The starting design is a 93-residue minibinder directed at an abasic site processing protein from Actinomycetes, or possibly one domain of it.

Target: MCGRFAMNKETDDLILEFVARGGDPQQWRPSYSVAPTDSAPIIRERMHTSEGETDSGADEGADAAQGSGAEAIRELELAAWGLKPAWAKPGGPAPINARLESVATNGMFRSAFASHRCIVPMTGYYEWQQQADGKQPYFIHADTDLLAAAGLYSARRVNDEWKVTFTIITREARDASGDVHERMPVFLTPDLWDRWLDPTPIAAKDAALAALDRSSLAVARSITTYPVARAVNNSRTLDPADPTLIAPVSLPL

Starting design: MTPEERRLSELVDRFIERARRTRDELLRAQISEESVELVAEMLARRGYTVRKKPVYPEQERYTPFVAVNRELGEAVYVERRNGKYFIRYLPLR

Co-folded model of the target and the binder:
């Protein structure tokens, strides 16, 4: 289960990387330990309707302010890790992962897969191997500055406040990630961001699943891993601002 | 500077002034494909650091570049959308 990641980027860095409209950046603090129930930045797109007013600047001489000028706008915002669908009863499950193998058909996820897709940015993620003297954490990352995990979100009203929650799509791990653990997040190559984030309901689910599979395999080939200190194991006692949490350590031969 | 370049420069200045004043992230100004690199140069001369982004010609939407000015707390970018190119604005925090 992929249940811990690092996201050590500031809001502005995410805005510039994804070319996303900013949310409330004052609430995000870069973290080396995002755990279930924590809030983290996600990228999603929603349709916005411009009421007729634009200044096109007439390089072509055309005014674009006609009728229902709806467009998908990319937004950065904070969401809690653990998907709570709008129809779910209080106290029900809040899954942190959705399996790619069933995400398009599973009753918990199929509606969000069709219309409520997001990106979960991360610096890298942690997985554990059992060893004779305890669980050994590894940090899993790519040479790129940032990984983009495919996610699903839900927005629901709770006590007159909007709450946004998310889950991360996972798959059978490949390459270096598979040497550490059997599951990995489905990571997106940048050429898929626009299509994945499109708020229009997916018509061709099989094509979308195939694109996710190919993207995740391509990213998996660039992933590397290294062991980190076991301070990572207890999310309640560590300091999530401590950059040494992702520092490599040497293991005994 | 050609008359076309002067008109484009004035368009860029008007767009930035309006976007900065309103902070309207939906605001856009259409430009031609041929103007994209010239707009990037104009922004560089105005103190923005231009960052080129990957281009995906098979897609209907992508961003050729983002021009960043951290001192002013803003970025200006060009977006290709449905065969057209637009100047857009991103306030930074």
């Amino acid at each position: 289960m992929c249940g811990r990641f690092a996201m050590n980027k500031e809001t502005d860095d995410l805005i510039l990387e994804f070319v996303a409209r900013g949310g409330d950046p004052q609430q995000w603090r870069p973290s080396y330990s995002v755990a279930p129930t924590d809030s983290a930045p996600i990228i999603r797109e929603r349709m916005h309707t411009s009421e007729g007013e634009t200044d096109s600047g007439a390089d072509e001489g055309a005014d674009a302010a006609q009728g229902s000028g709806a467009e998908a706008i990319r937004e950065l915002e904070l969401a809690a890790w653990g998907l709570k669908p709008a129809w779910a009863k209080p106290g029900g499950p809040a899954p942190i992962n959705a399996r790619l193998e069933s995400v398009a058909t599973n009753g918990m996820f199929r509606s969000a897969f069709a219309s409520h897709r997001c990106i979960v940015p991360m610096t890298g993620y942690y997985e554990w191997q059992q060893q004779a003297d305890g669980k050994q954490p590894y940090f899993i990352h790519a040479d790129t500055d940032l990984l983009a995990a495919a996610g699903l979100y839900s927005a629901r009203r709770v006590n007159d406040e909007w709450k946004v929650t998310f889950t991360i799509i996972t798959r059978e791990a490949r390459d270096a990630s598979g040497d550490v653990h059997e599951r990995m997040p489905v990571f997106l190559t940048p050429d898929l961001w626009d299509r994945w984030l499109d708020p229009t309901p997916i018509a061709a689910k099989d094509a979308a699943l195939a694109a996710l599979d190919r993207s995740s395999l391509a990213v998996a080939r660039s992933i590397t891993t290294y062991p980190v200190a076991r301070a990572v194991n207890n999310s309640r006692t560590l300091d999530p601002a401590d950059p040494t949490l992702i520092a490599p350590v040497s293991l005994p031969l | 500077m050609t008359p076309e370049e002067r008109r484009l420069s004035e368009l860029v200045d008007r767009f930035i002034e309006r976007a900065r004043r309103t902070r309207d992230e939906l605001l856009r100004a259409q430009i031609s494909e041929e103007s994209v690199e010239l707009v990037a140069e104009m922004l560089a001369r105005r103190g923005y650091t231009v960052r080129k982004k990957p281009v995906y010609p098979e897609q209907e939407r992508y961003t050729p570049f983002v021009a960043v000015n951290r001192e002013l707390g803003e970025a200006v970018y060009v977006e290709r959308r449905n065969g057209k190119y637009f100047i857009r604005y991103l306030p930074l925090r």

The binder's strands and loops lie against the target's Ile15, Leu16 and Val19, while its arginines pair with acidic target residues, including Asp13, Glu45, Glu71 and Asp194. All structures and binding outcomes here are computed, not measured. Each trial modifies the working design, the best so far.

## Trial 1: R18K

Binder Arg18, in the first helix, grazes the target's Glu53 and Asp55. Does predicted binding rise after R18K?

Result: No, it stays flat. Lysine makes no steady contact, suggesting that arginine contributes little here. The swap is dropped.

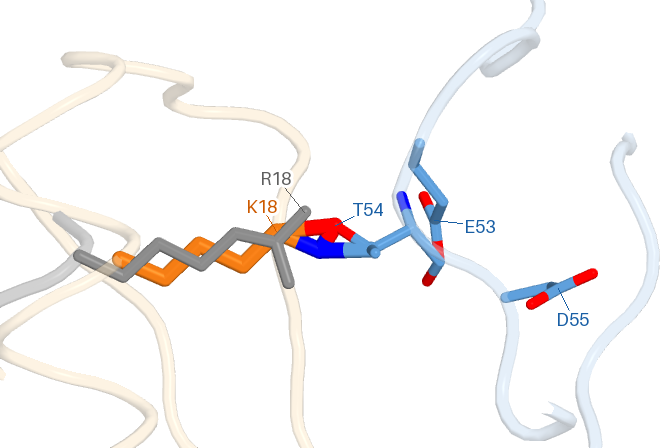
R18K near target Glu53 and Asp55, with the old side chain gray, the new one orange and target residues blue. The close-ups each come from a single predicted structure, whose polar contacts are dashed; only those that persist from model to model count as bonds in the text.

## Trial 2: Q30R

Binder Gln30 sits in a loop without lasting target contact. Will the target be bound less tightly after Q30R?

Result: No, about equally tightly, by prediction. Arg30 meets the target's Asp59 and Asp63 and forms backbone-mediated hydrogen bonds with its Ser56 and Gly61. This stretch may be too flexible to reward contact. Gln30 stays.

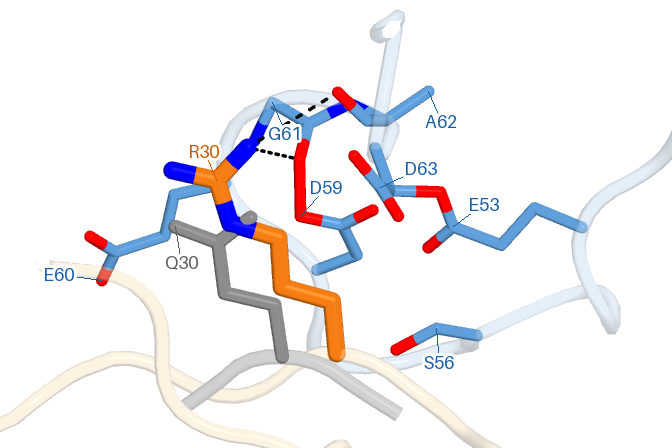
Q30R with target Ser56, Asp59, Gly61 and Asp63.

## Trial 3: L90Y

Binder Leu90, on the fourth strand, rests against the target's Ile15 and Val19. Is the binder improved by L90Y?

Result: It appears not; predicted binding worsens sharply. Tyrosine touches the target's Ile15 and Arg21 but loses Val19, and the binder shifts, gaining a salt bridge from its Arg51 to target Glu17. The ring is probably too bulky for this hydrophobic spot. Leu90 stays.

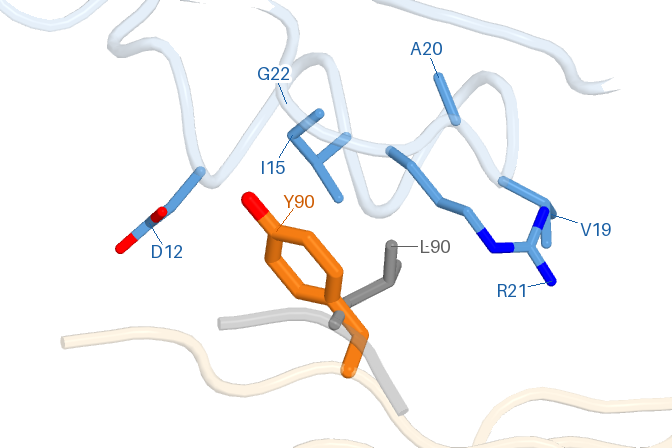
L90Y with target Ile15, Val19 and Arg21.

## Trial 4: K53R

Binder Lys53, in a loop, hydrogen-bonds to the backbone of target Glu17. Is the K53R variant predicted to bind more strongly?

Result: Yes, it appears to. In an adjusted pose, arginine keeps that bond and also lies against target Val19. Its longer reach and flat tip plausibly let it do both jobs. K53R joins the working design.

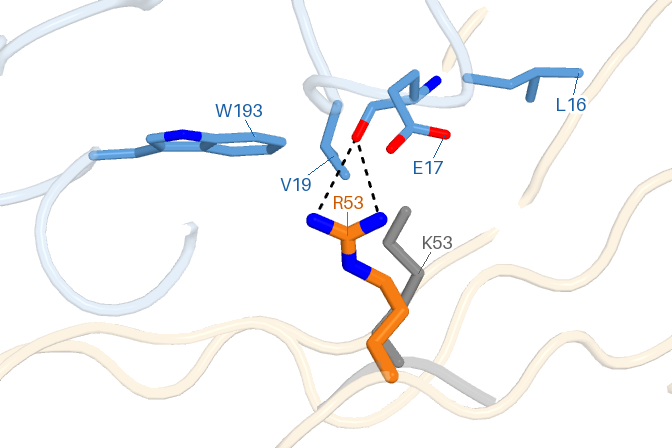
K53R with target Glu17 and Val19.

## Trial 5: R18K

Binder Arg18 now has no stable target contact. Suppose R18K were introduced on this background. What would happen to binding?

Result: Probably little change. Lysine forms a salt bridge with target Asp55, but such a peripheral pair may offer little over contact with water. The swap is not kept.

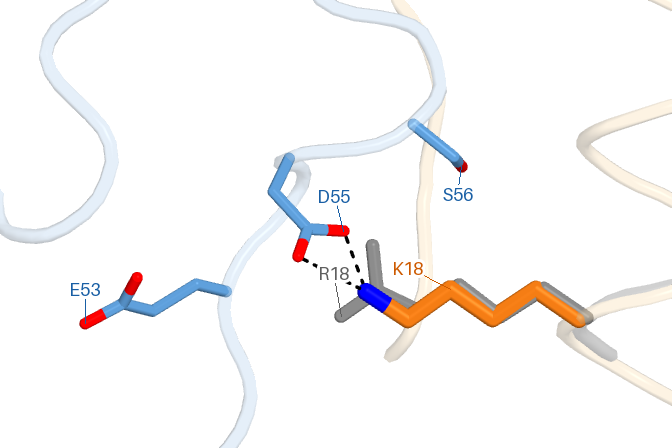
R18K near target Glu53 and Asp55, with the old binder overlaid on the new pose.

## Trial 6: R61P

Binder Arg61, on the second strand, forms salt bridges with the target's Glu45 and Asp194, close to its positively charged Arg74. Would R61P be an upgrade?

Result: No, a large predicted downgrade. Proline loses these contacts and the binder moves. Binder Arg28 and Arg81 lose their salt bridges to target Glu71, and binder Leu26 leaves target Ile73. Both the missing charge and proline's poor fit in a strand could be responsible. Arg61 stays.

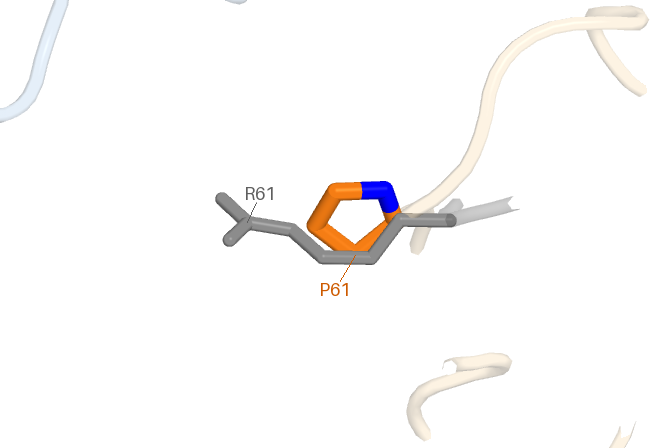
R61P, with the old binder overlaid on the new pose and no target residue near enough to draw.

## Trial 7: R18K/P64L

Neither binder Arg18 nor Pro64, on the second strand, holds a steady target contact. Does predicted binding rise after R18K/P64L?

Result: Yes, it rises. Lys18 only brushes target Glu53, and Leu64 makes no lasting contact. The pose changes, bringing binder Glu25 against the target's His48 and Ile73, with a hydrogen bond to His48. Binder Arg28 loses its salt bridge, and Arg81 and Arg93 lose hydrogen bonds.

R18K alone is neutral, so removing proline may help by relaxing the strand, but P64L is not tested alone. Both swaps are carried forward.

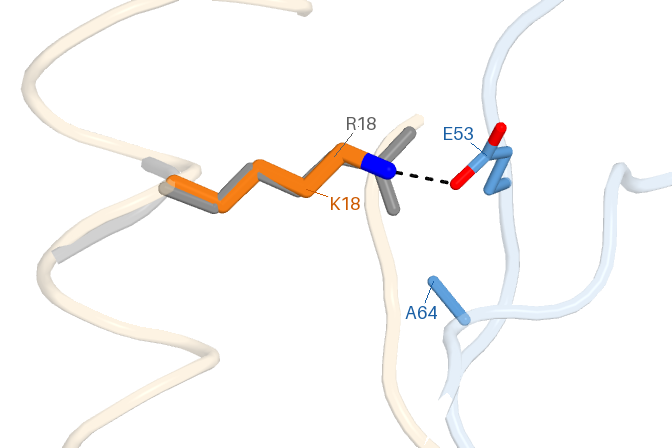
R18K near target Glu53 and Ala64, with the old binder overlaid on the new pose.

## Trial 8: V68S

Binder Val68, on the second strand, sits against target Leu16. Will the target be bound less tightly after V68S?

Result: No, more tightly, according to the prediction. Serine still touches Leu16, so the contacts do not explain the gain; a smaller side chain may simply fit more easily. V68S enters the working design.

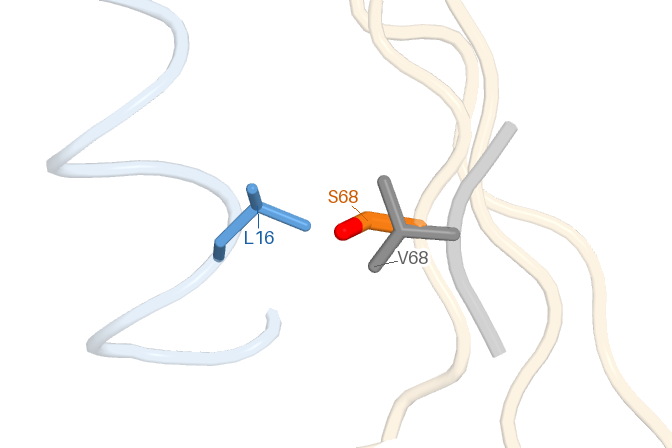
V68S with target Leu16.

## Trial 9: A75V

Binder Ala75, on the third strand, just reaches target Leu16. Is the binder improved by A75V?

Result: It appears not; computed binding is much worse. Valine presses on Leu16 and the binder is displaced. Despite some new contacts elsewhere, binder Glu25 leaves target His48, and binder Arg70 loses a salt bridge to target Asp12. The branched side chain likely crowds a tight space. Ala75 stays.

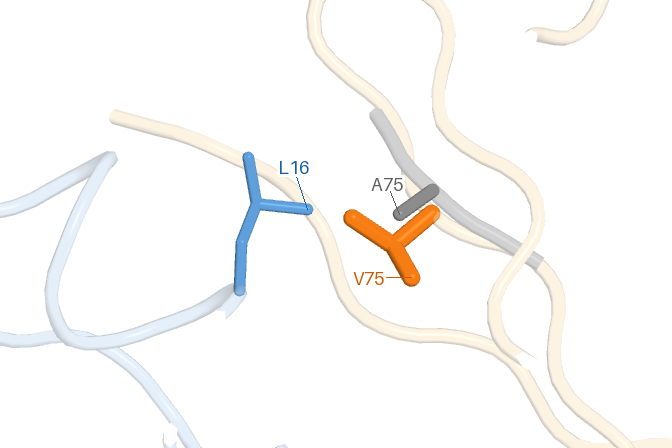
A75V with target Leu16.

## Trial 10: Y89Q/L92W

The backbone of binder Tyr89 hydrogen-bonds to target Arg21, while binder Leu92 nestles against the target's Asp12, Ile15 and Leu16. Is the Y89Q/L92W variant predicted to bind more strongly?

Result: No, it appears to bind far more weakly. Gln89 loses the hydrogen bond, and Trp92 reaches the same partners as leucine. The lost bond, tryptophan's bulk or both may be at fault. Neither swap is kept.

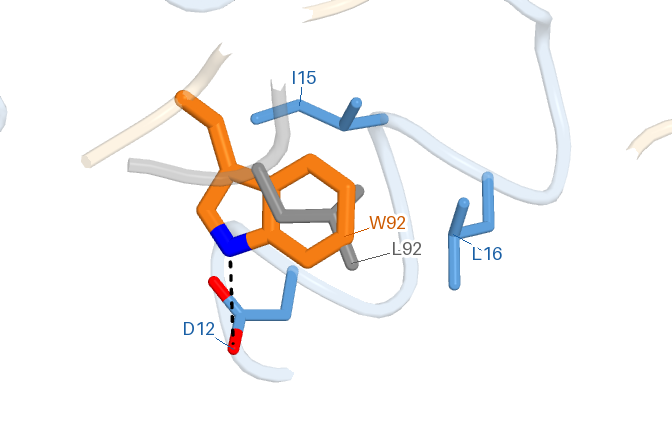
L92W with target Asp12, Ile15 and Leu16.

## Trial 11: R28K

Binder Arg28, in a loop, now only skims the target's Gln66 and Glu71. What would happen to binding if R28K were introduced?

Result: Probably very little. Lysine forms a salt bridge with Glu71, perhaps redundantly, since binder Arg81 and Arg88 already pair with it. Arg28 stays.

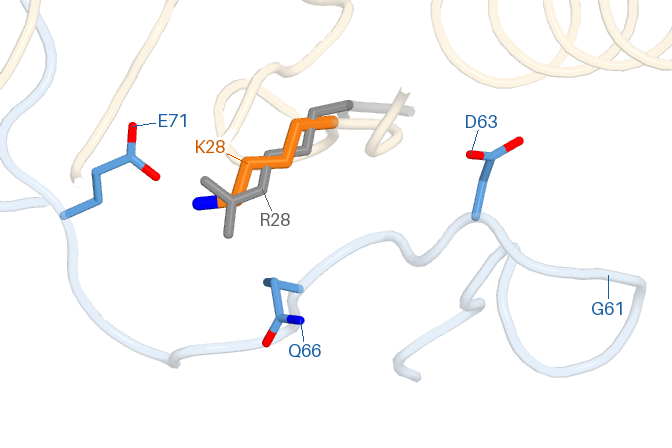
R28K with target Gln66 and Glu71.

## Trial 12: F15Y/L26M

Binder Phe15, in the first helix, has no steady target partner; binder Leu26 lies against the target's Thr49, Ser50, Glu71 and Ile73. Would F15Y/L26M be an upgrade?

Result: No, more of a wash in the prediction. Tyr15 grazes target Ala64. Met26 trades the target's Ile73 for His48 and Ala70, and its backbone bonds to that of target Gly67. Gains and losses may balance. Both swaps are dropped.

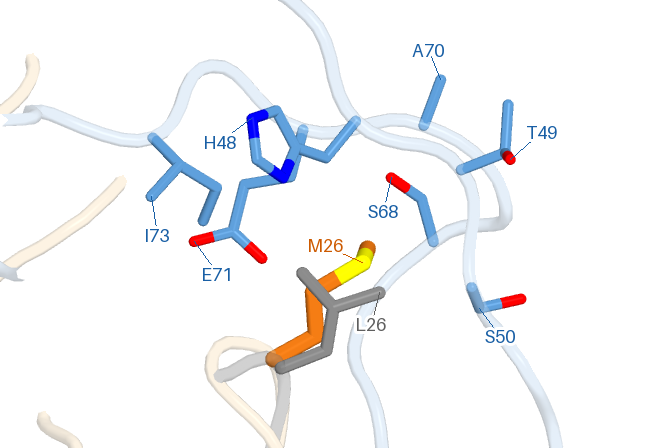
L26M with target His48, Thr49, Ser50, Ala70, Glu71 and Ile73.

## Trial 13: Q59N

Binder Gln59, in a loop, hydrogen-bonds to the backbone of target Asp191. Does predicted binding rise after Q59N?

Result: No, it holds level. Asparagine makes the same bond, so a shorter amide seems sufficient. Extra packing elsewhere brings no evident benefit. Gln59 stays.

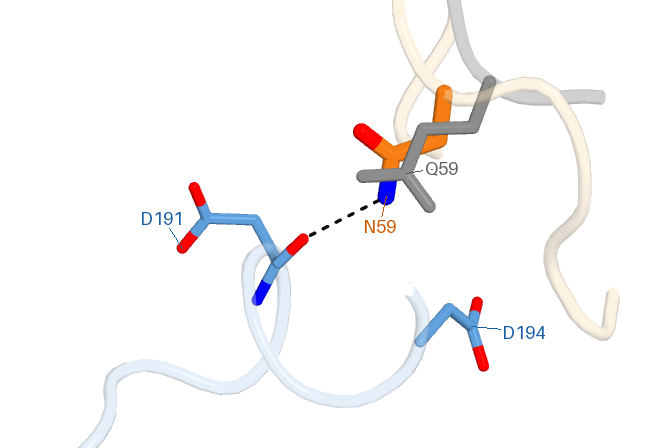
Q59N with target Asp191 and Asp194.

## Trial 14: Q59M/Y77F

Binder Gln59 still bonds to target Asp191, and binder Tyr77, on the third strand, rests on target Val19. Will the target be bound less tightly after Q59M/Y77F?

Result: Yes, less tightly, as modelled. Met59 touches the target's Asp191 and Asp194 without the hydrogen bond, while Phe77 remains on Val19. A nonpolar side chain beside acids is a plausible cause, but losing tyrosine's hydroxyl could also matter. Neither swap is kept.

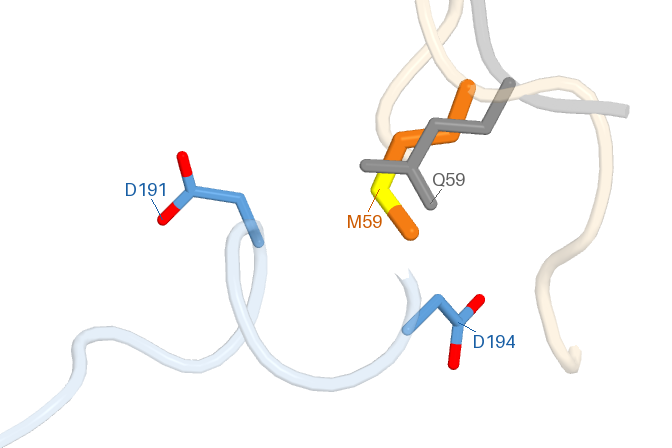
Q59M with target Asp191 and Asp194.

## Trial 15: R61K

Binder Arg61 pairs with the target's Glu45 and Asp194, near its Arg74. Is the binder improved by R61K?

Result: It appears not; predicted binding is about the same. Lysine gives up Glu45 but retains Asp194, suggesting that a positive charge reaching Asp194 is enough. Arg61 stays.

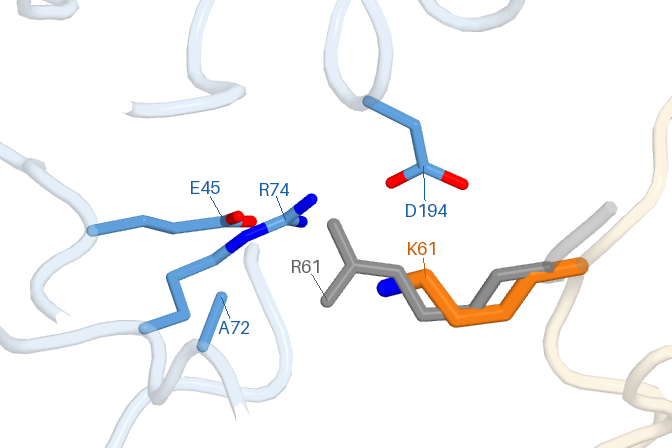
R61K with target Glu45, Arg74 and Asp194.

## The final design

The best design comes from trial 8 and carries R18K/K53R/P64L/V68S. It is predicted to bind far better than the start, with a confidently modelled interface.

Final design: MTPEERRLSELVDRFIEKARRTRDELLRAQISEESVELVAEMLARRGYTVRKRPVYPEQERYTLFVASNRELGEAVYVERRNGKYFIRYLPLR

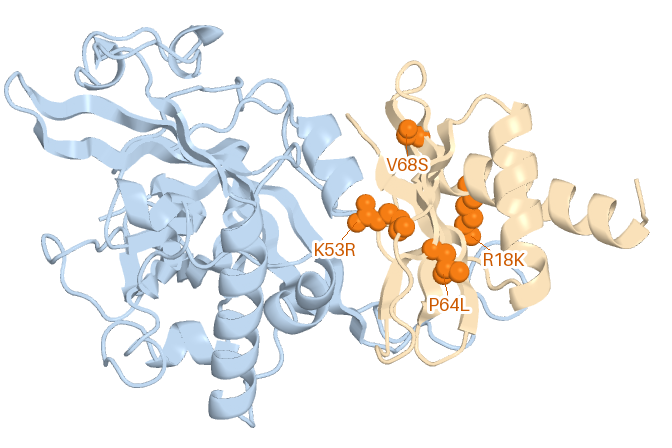
The whole final complex, with the target pale blue, the binder pale orange and side chains that differ from the start as orange spheres.

## What this target wants

The predictions favor a close fit over the target's Ile15, Leu16 and Val19. On the binder, that means leucine at 90, small residues at 68 and 75, and arginine at 53 to reach both Val19 and the backbone of target Glu17. Binder Tyr77, Tyr89 and Leu92 are worth retaining, though each is changed only within a pair.

Around this patch, the models favor arginine or lysine at binder position 61, facing target Asp194, and accept either amide at 59. Binder Leu64 is favored in combination with Lys18. Binder Glu25, Arg70, Arg81 and Arg88 also make interface contacts but are untested.

Avoid added bulk at binder positions 75 and 90, and proline at 61. New polar contacts from 18, 28 or 30 bring no predicted gain on their own.